The target was a NUMOD4 motif-containing HNH endonuclease from Marinilabiliaceae.

Target sequence: MEIKENLPKTNLRQIFDEEWKEIPYTDFKYEVSNYGRIKSYCYKCHPKGKIIKLGNIKGYNSVNLKIEGEKKTLLIHKLVAEMFLSKENDSFDVVIHKDWNKLNNHVSNLEWCTRQISFDRSKPKLIKGRKKRGRIVTNSKLSQSDVGAIKDMLANGRKQKIIAQLFCVSEMQISRIKNKVSWTEV

Starting minibinder: DEEEEREFEDIIRIIESFAIDDPEVNLDAFLDLLEEIAEDFDDDEEYERYLERLFRSEAWRRYLDDLDENNREFYEDLADNALDFLREVRRRQ

Co-folded model of the target and the binder:
Amino acid sequence: MEIKENLPKTNLRQIFDEEWKEIPYTDFKYEVSNYGRIKSYCYKCHPKGKIIKLGNIKGYNSVNLKIEGEKKTLLIHKLVAEMFLSKENDSFDVVIHKDWNKLNNHVSNLEWCTRQISFDRSKPKLIKGRKKRGRIVTNSKLSQSDVGAIKDMLANGRKQKIIAQLFCVSEMQISRIKNKVSWTEV
Amino acid sequence: DEEEEREFEDIIRIIESFAIDDPEVNLDAFLDLLEEIAEDFDDDEEYERYLERLFRSEAWRRYLDDLDENNREFYEDLADNALDFLREVRRRQ
Repeated sequence: MEIKENLPKTNLRQIFDEEWKEIPYTDFKYEVSNYGRIKSYCYKCHPKGKIIKLGNIKGYNSVNLKIEGEKKTLLIHKLVAEMFLSKENDSFDVVIHKDWNKLNNHVSNLEWCTRQISFDRSKPKLIKGRKKRGRIVTNSKLSQSDVGAIKDMLANGRKQKIIAQLFCVSEMQISRIKNKVSWTEV
Repeated sequence: DEEEEREFEDIIRIIESFAIDDPEVNLDAFLDLLEEIAEDFDDDEEYERYLERLFRSEAWRRYLDDLDENNREFYEDLADNALDFLREVRRRQ
């Protein structure tokens, strides 16, 4: 039975058809594969390279590489596209995931395109209720006690981002609570 | 009025807090935010007019003014395109 899944999360083994390319602006200390894995040659105990763990930024895989003595954060899908895909037009400055799976960084799933094309395919997010499918119920209601505590924290100068994290709500929900306290008389 | 304008200021602050300087990630996060805002409206026309007011607000103009030319042009066009898309979807219903 063939392997049908995306790249295993912690797979240290060879992947069929995996290809590696050196990343030249890293002084060739790193390679990226057509599956989006990163191999580092910075470890003396791994002279043949070590596949390193990836980070995540807003659902996108990322990696921290040492470039000219500084740690720089790069997006995996962009690295794969830069190394394995041809950009036929200078206006192509965005890389999309064709299957909408931000974790599937295989080169066959990636495409250079314009920002307009990326926006055009993403416009359905603007339709009310479009995201209901596959979404956790977004109206986990804050109790009146919760709202009171949030207002107190806001009055004491706590940052909205921190409050949102403490109550497991969006920063936008905190902003709406803040702004409603200045309602005019009904 | 004042409450709505403060809300617009907070929306812009949230947009500016998207920390990574990557056009695709920023656009994706921006559209997620607009989708979240839409949940506060029962009426699709109300939502559309709210976005129109947001995109005409002083907060939006200041945000655009702080962007480089390429990004400013993109988000100006995006605002118009978003409104046109919402109108077209309603027209088909």

All structures and outcomes here came from comparing computed predictions, and none was measured.

## Variant 1

With E3L, L31I and D40S, predicted binding was essentially unchanged, so the starting binder remained the working design. In helix 2, I31 kept leucine's contacts with target F119 and S122 and added K125, while S40 replaced a salt bridge to target R176 with a hydrogen bond. Binder position 3 stayed peripheral. Small gains and losses may have cancelled.

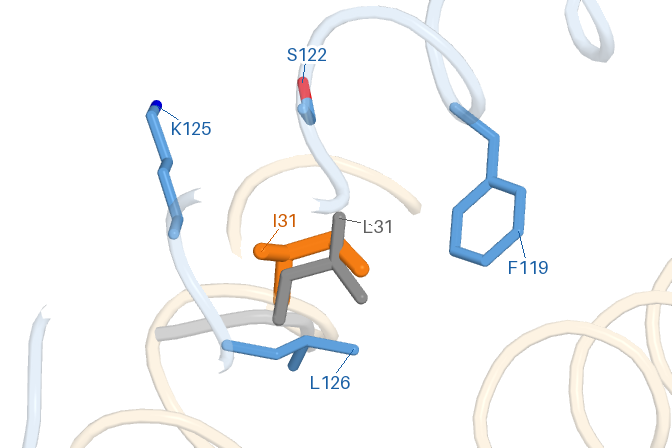
L31I beside target F119, S122, K125 and L126, with the old side chain gray, the new one orange and target residues blue. These views use one predicted model apiece and draw its polar contacts as dashes; some don't hold up in repeat predictions, and the text doesn't count them.

## Variant 2

D10F, L33E and L86F were predicted to be severely damaging. The binder could no longer be placed reliably on the target. In helix 1, D10 had hydrogen-bonded to target S175 and N179 and paired with K178, which phenylalanine cannot do. Binder L33 had grazed target M172 and binder L86 had rested on target L126, so those mutations may also have contributed.

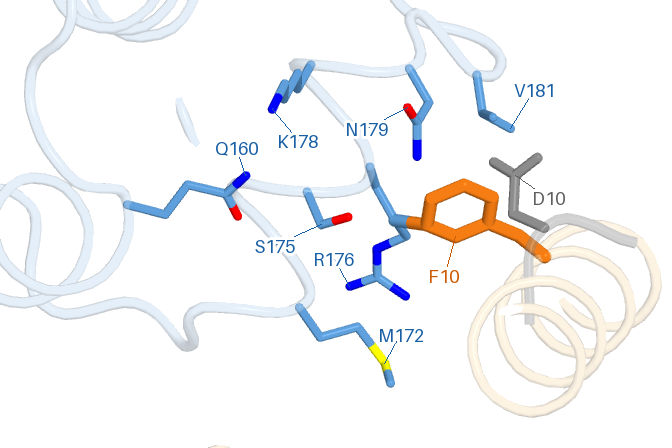
D10F with target S175, K178 and N179.

## Variant 3

Y75K alone greatly underperformed in silico and left no dependable binding arrangement. This helix 5 tyrosine had only brushed target R115, so its contacts did not explain the result. The ring may have supported the binder's own fold.

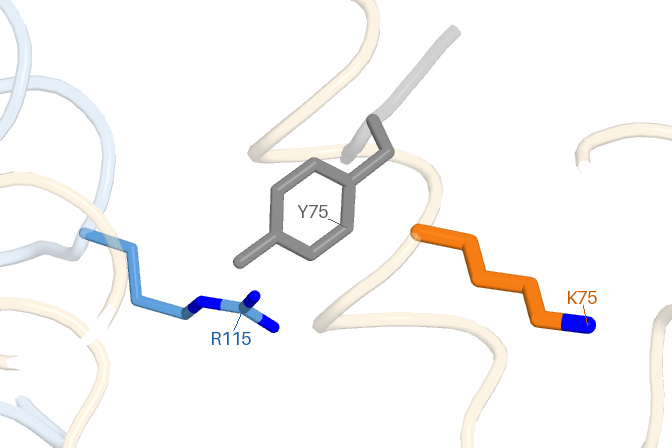
Y75K near target R115, with the variant laid onto the earlier pose.

## Variant 4

I11M with E24F was predicted to bind far worse. M11, like isoleucine, lay against target M172. In helix 2, F24 kept target V94 and reached S118, but lost glutamate's contact with Y60 and hydrogen bond to H77. Binder L27 also left target S118. Removing a hydrogen-bond acceptor was a plausible cost, though not an isolated one.

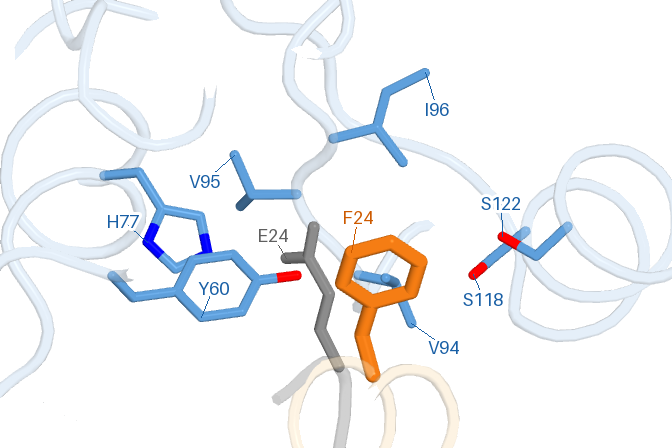
E24F among target Y60, H77, V94 and S118.

## Variant 5

D40F with E73K improved predicted binding and became the working design. In helix 2, F40 gave up the salt bridge to target R176 but lay against both R176 and M172, whose long side chains can suit an aromatic ring. K73 in helix 5 had no stable target partner. Binder R13 gained a salt bridge to target E171, while binder E39 lost one to target R135. The ring was the more obvious explanation, but neither mutation was tried alone.

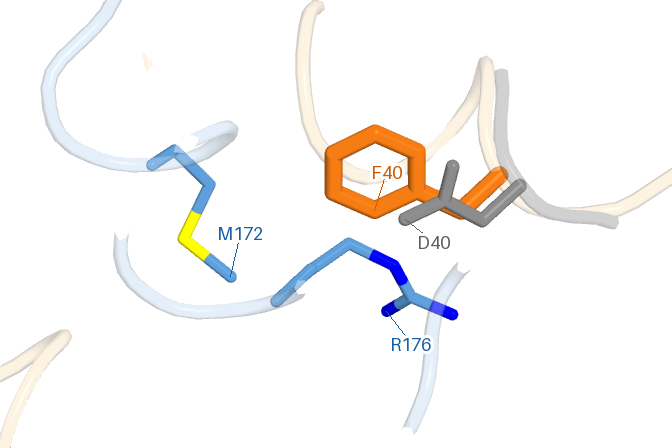
D40F beside target M172 and R176.

## Variant 6

F18Y and L27P reduced predicted binding. Y18 stayed against target K58, and P27 added target V94 and R115 to leucine's partners, S118 and F119. Neighboring binder residues P23 and E24 lost their contacts with target R115 and V94, respectively. Despite new polar contacts nearby, proline may have strained the start of helix 2.

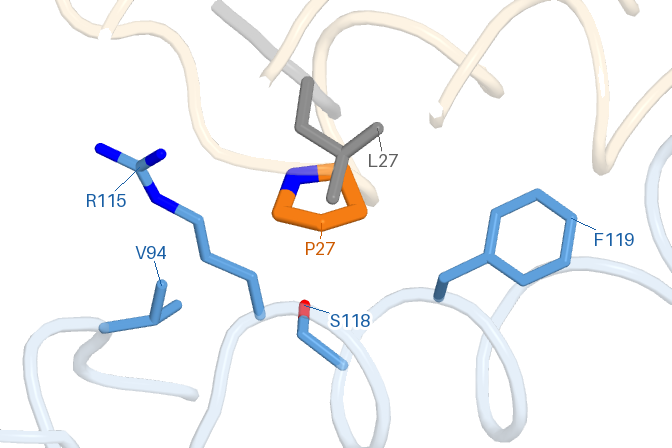
L27P with target V94, R115, S118 and F119.

## Variant 7

P23Y and V89S were predicted to be tolerated, without a gain, and were not kept. At the start of helix 2, Y23 added contact with target S118 and a hydrogen bond to the R115 backbone. In helix 5, the smaller S89 nearly lost touch with target I127, perhaps offsetting those additions.

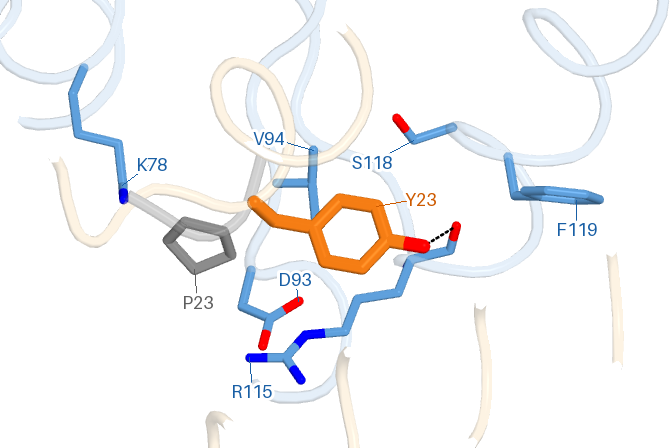
P23Y beside target V94, R115 and S118.

## Variant 8

E24Y, L33Y and E39K, all in helix 2, underperformed by a wide margin in silico. Y24 spread across target Y60 and V94 through I96, but Y33 left target M172, and K39 lost glutamate's hydrogen bond to the target R130 backbone. The binder shifted, breaking helix 1 contacts with target S175 and R176, which suggested a disturbance beyond the mutated sites.

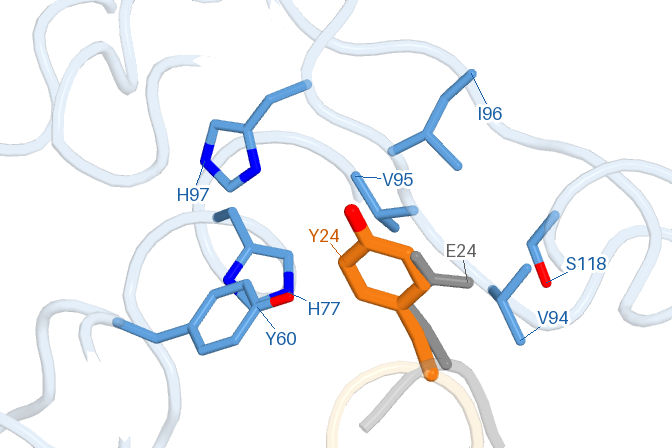
E24Y with target Y60, V94, V95 and I96.

## Variant 9

Combining E24Y with L34Y and F85Y reduced predicted binding. Y24 exchanged a hydrogen bond to target S118 for hydrogen bonding to H97 and broad contact around Y60 and V94. Y34 stayed on target L126, which Y85 also reached. These richer contacts did not explain the decline, though binder L31 lost target F119 and binder N71 lost its hydrogen bond to target R115.

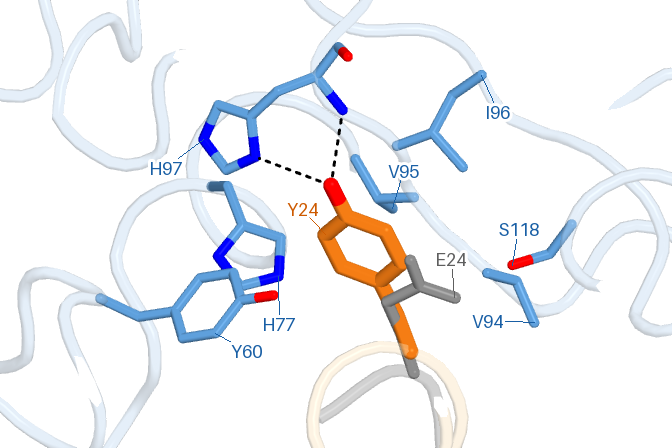
E24Y among target Y60, H77, V94 and H97.

## Variant 10

The L34F and F74V variant was predicted to bind worse. F34 in helix 2 still met target L126, and V74 in helix 5 still met target R115. Valine may cover an arginine less well than a flat ring does, or the bulkier F34 may have fitted poorly. Binder L31 and N71 again lost target F119 and R115, respectively.

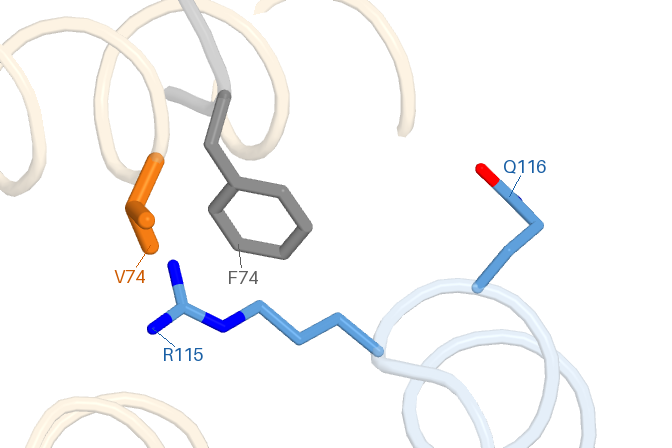
F74V beside target R115 and Q116.

## Variant 11

E3K with L27F sharply reduced predicted binding. In helix 1, K3 lay against target K180, which glutamate had only skimmed, and F27 retained target S118 and F119. Binder F85 lost target P124. Charge repulsion or crowding was possible, but the contacts did not account for so large a drop.

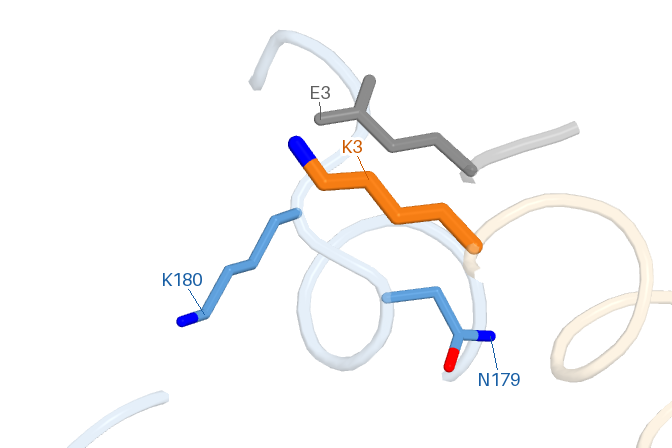
E3K near target N179 and K180.

## Variant 12

F8Y outperformed the working design in silico and was carried forward. Neither ring at this helix 1 position had a lasting target contact, so the effect was probably indirect. Binder E24 moved from target V94 to Y60, forming a hydrogen bond, and binder D28 gained a backbone hydrogen bond to target K125.

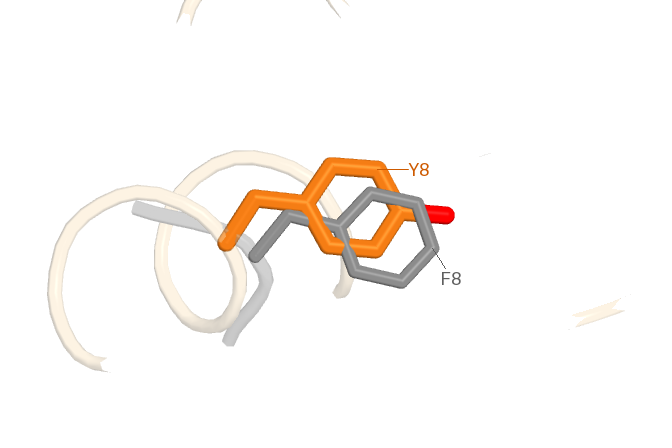
F8Y, with no target residue close enough to be drawn.

## Variant 13

L34F and F40H, both in helix 2, were predicted to be damaging. F40 had covered target M172, Q173 and R176, whereas the smaller, more polar H40 held no persistent contact. F34 only grazed target L126, and binder E24 lost its hydrogen bond to target Y60. Poorer packing at either mutated site could have been responsible.

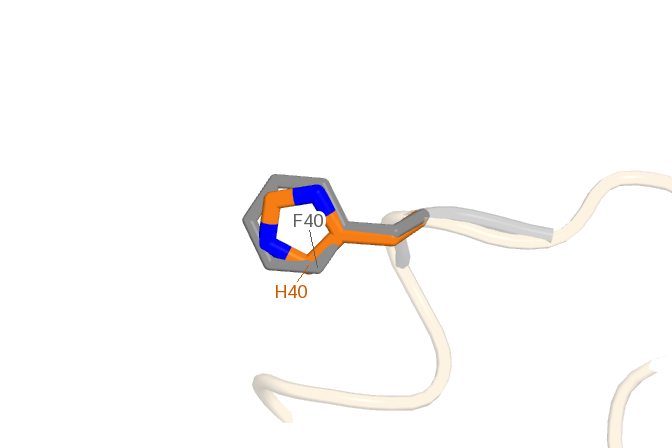
F40H, with the old binder laid onto the new pose and no target residue close enough to be drawn.

## Variant 14

I20F, P23Q and E35S underperformed in silico. In the loop before helix 2, F20 added target T73 to I57 and L75. Q23 traded packing against target V94 for a hydrogen bond to R115, and S35 bonded to the target backbone at K125 instead of G129. Binder E24 lost its hydrogen bond to target Y60, and binder D28 its contact with that ring, possibly outweighing the gains.

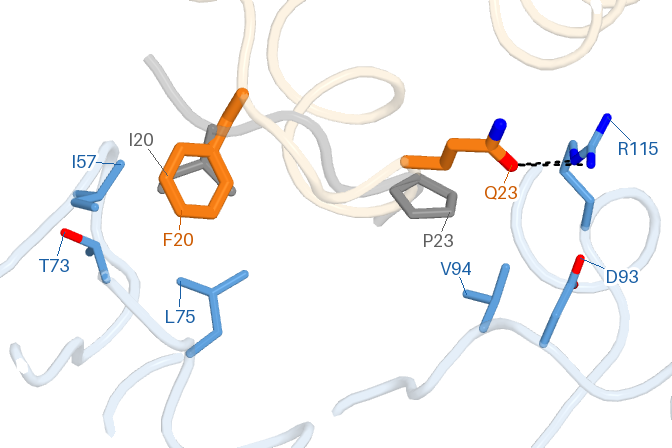
I20F and P23Q with target I57, T73, L75, V94 and R115.

## Variant 15

I14Y, A19N and V89E were predicted to be advantageous, and all entered the working design. In helix 1, I14 had rested on target E171 and M172, whereas Y14 hydrogen-bonded to target K58. Binder E7 and D10 lost contacts with target M172, S175 and K178. Loop residue N19 had no regular partner, E89 stayed against target I127, and binder L86 gained target L126. Tyrosine's reach and hydroxyl may have favored a different seating of helix 1, though its contribution was not isolated.

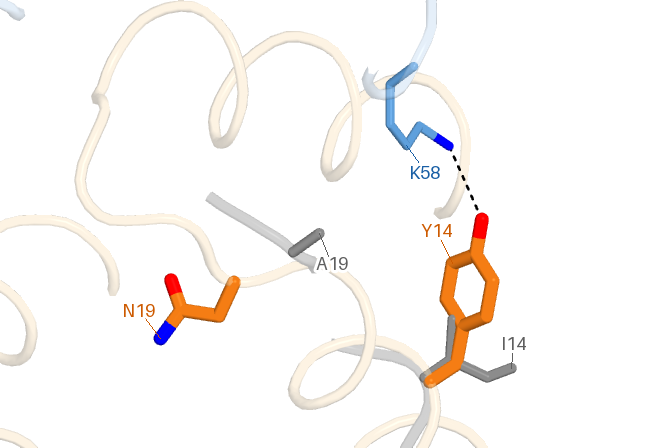
I14Y and A19N with target K58, the old binder laid onto the new pose.

## Variant 16

N70R, F85L and R92K, all in helix 5, greatly reduced predicted binding. R70 gained a salt bridge to target D93 but replaced asparagine's side-chain hydrogen bond to target R115 with a nearby like charge. The smaller L85 lost target P124, and K92 stayed off the interface. Repulsion and thinner packing were both plausible causes.

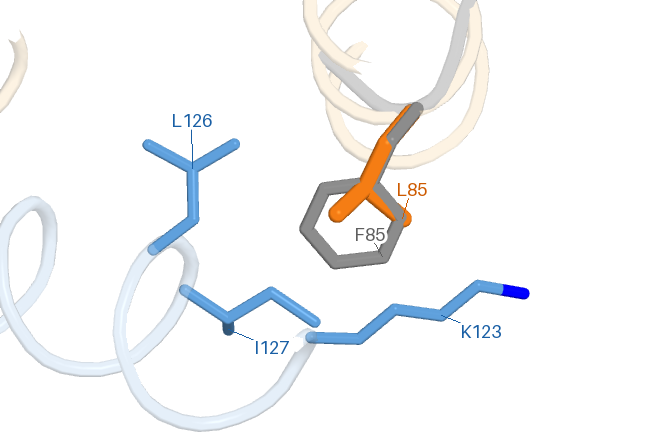
F85L with target K123, L126 and I127, the old binder laid onto the new pose.

## Variant 17

With L31F, E35L and D42K, the binder was predicted to bind much worse. In helix 2, F31 gained target F119 but lost K125, and L35 settled on target L126. Loop residue K42 met target G134. Farther away, binder D22 and E24 lost hydrogen bonds to target H77 and Y60, respectively, suggesting that the new packing disturbed the neighboring polar patch.

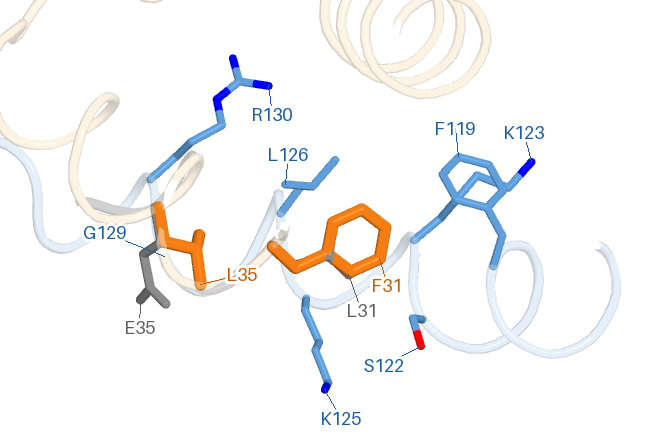
L31F and E35L with target F119, S122, K125 and L126, the old binder laid onto the new pose.

## Final design

Variant 15 was the best overall, carrying F8Y, I14Y, A19N, D40F, E73K and V89E. It was predicted to bind far better than the start, with a confidently modelled interface.

Final sequence: DEEEEREYEDIIRYIESFNIDDPEVNLDAFLDLLEEIAEFFDDDEEYERYLERLFRSEAWRRYLDDLDENNRKFYEDLADNALDFLREERRRQ

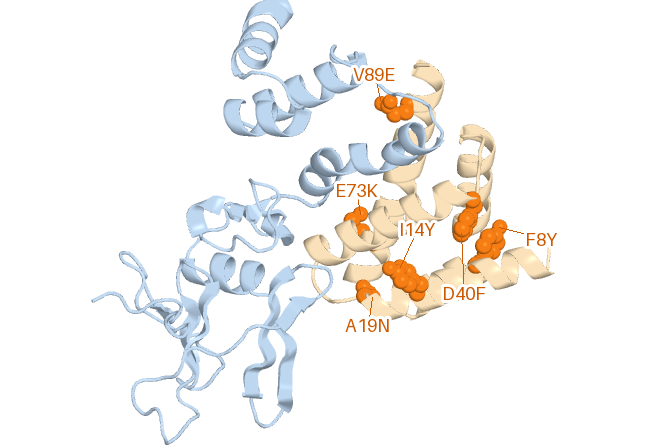
The final complex, with the target pale blue, the binder pale orange and side chains that differ from the start as orange spheres.

## What the predictions favored

The favored binder laid nonpolar side chains along the target helix spanning R115 to I127: leucines at binder 27, 31, 34, 78 and 86, and phenylalanines at 74 and 85. Binder F18, I20, P23 and V25 covered the adjoining target patch of I57, K58, Y60, L75 and V94. Acidic binder residues 22, 24, 28 and 32 supplied polar contacts to target H77, Y60, K102 and K125, while binder Y14 and N70 hydrogen-bonded to target K58 and R115. Binder Y8 appeared to help indirectly, and F40, though retained, was not among the final contacts.

The predictions argued against lysine at binder 75. Aromatic residues at binder 24, 27, 31 or 34, proline at 27 and arginine at 70 also appeared only in poorer variants, although always alongside other mutations. Extra contacts alone did not reliably improve predicted binding.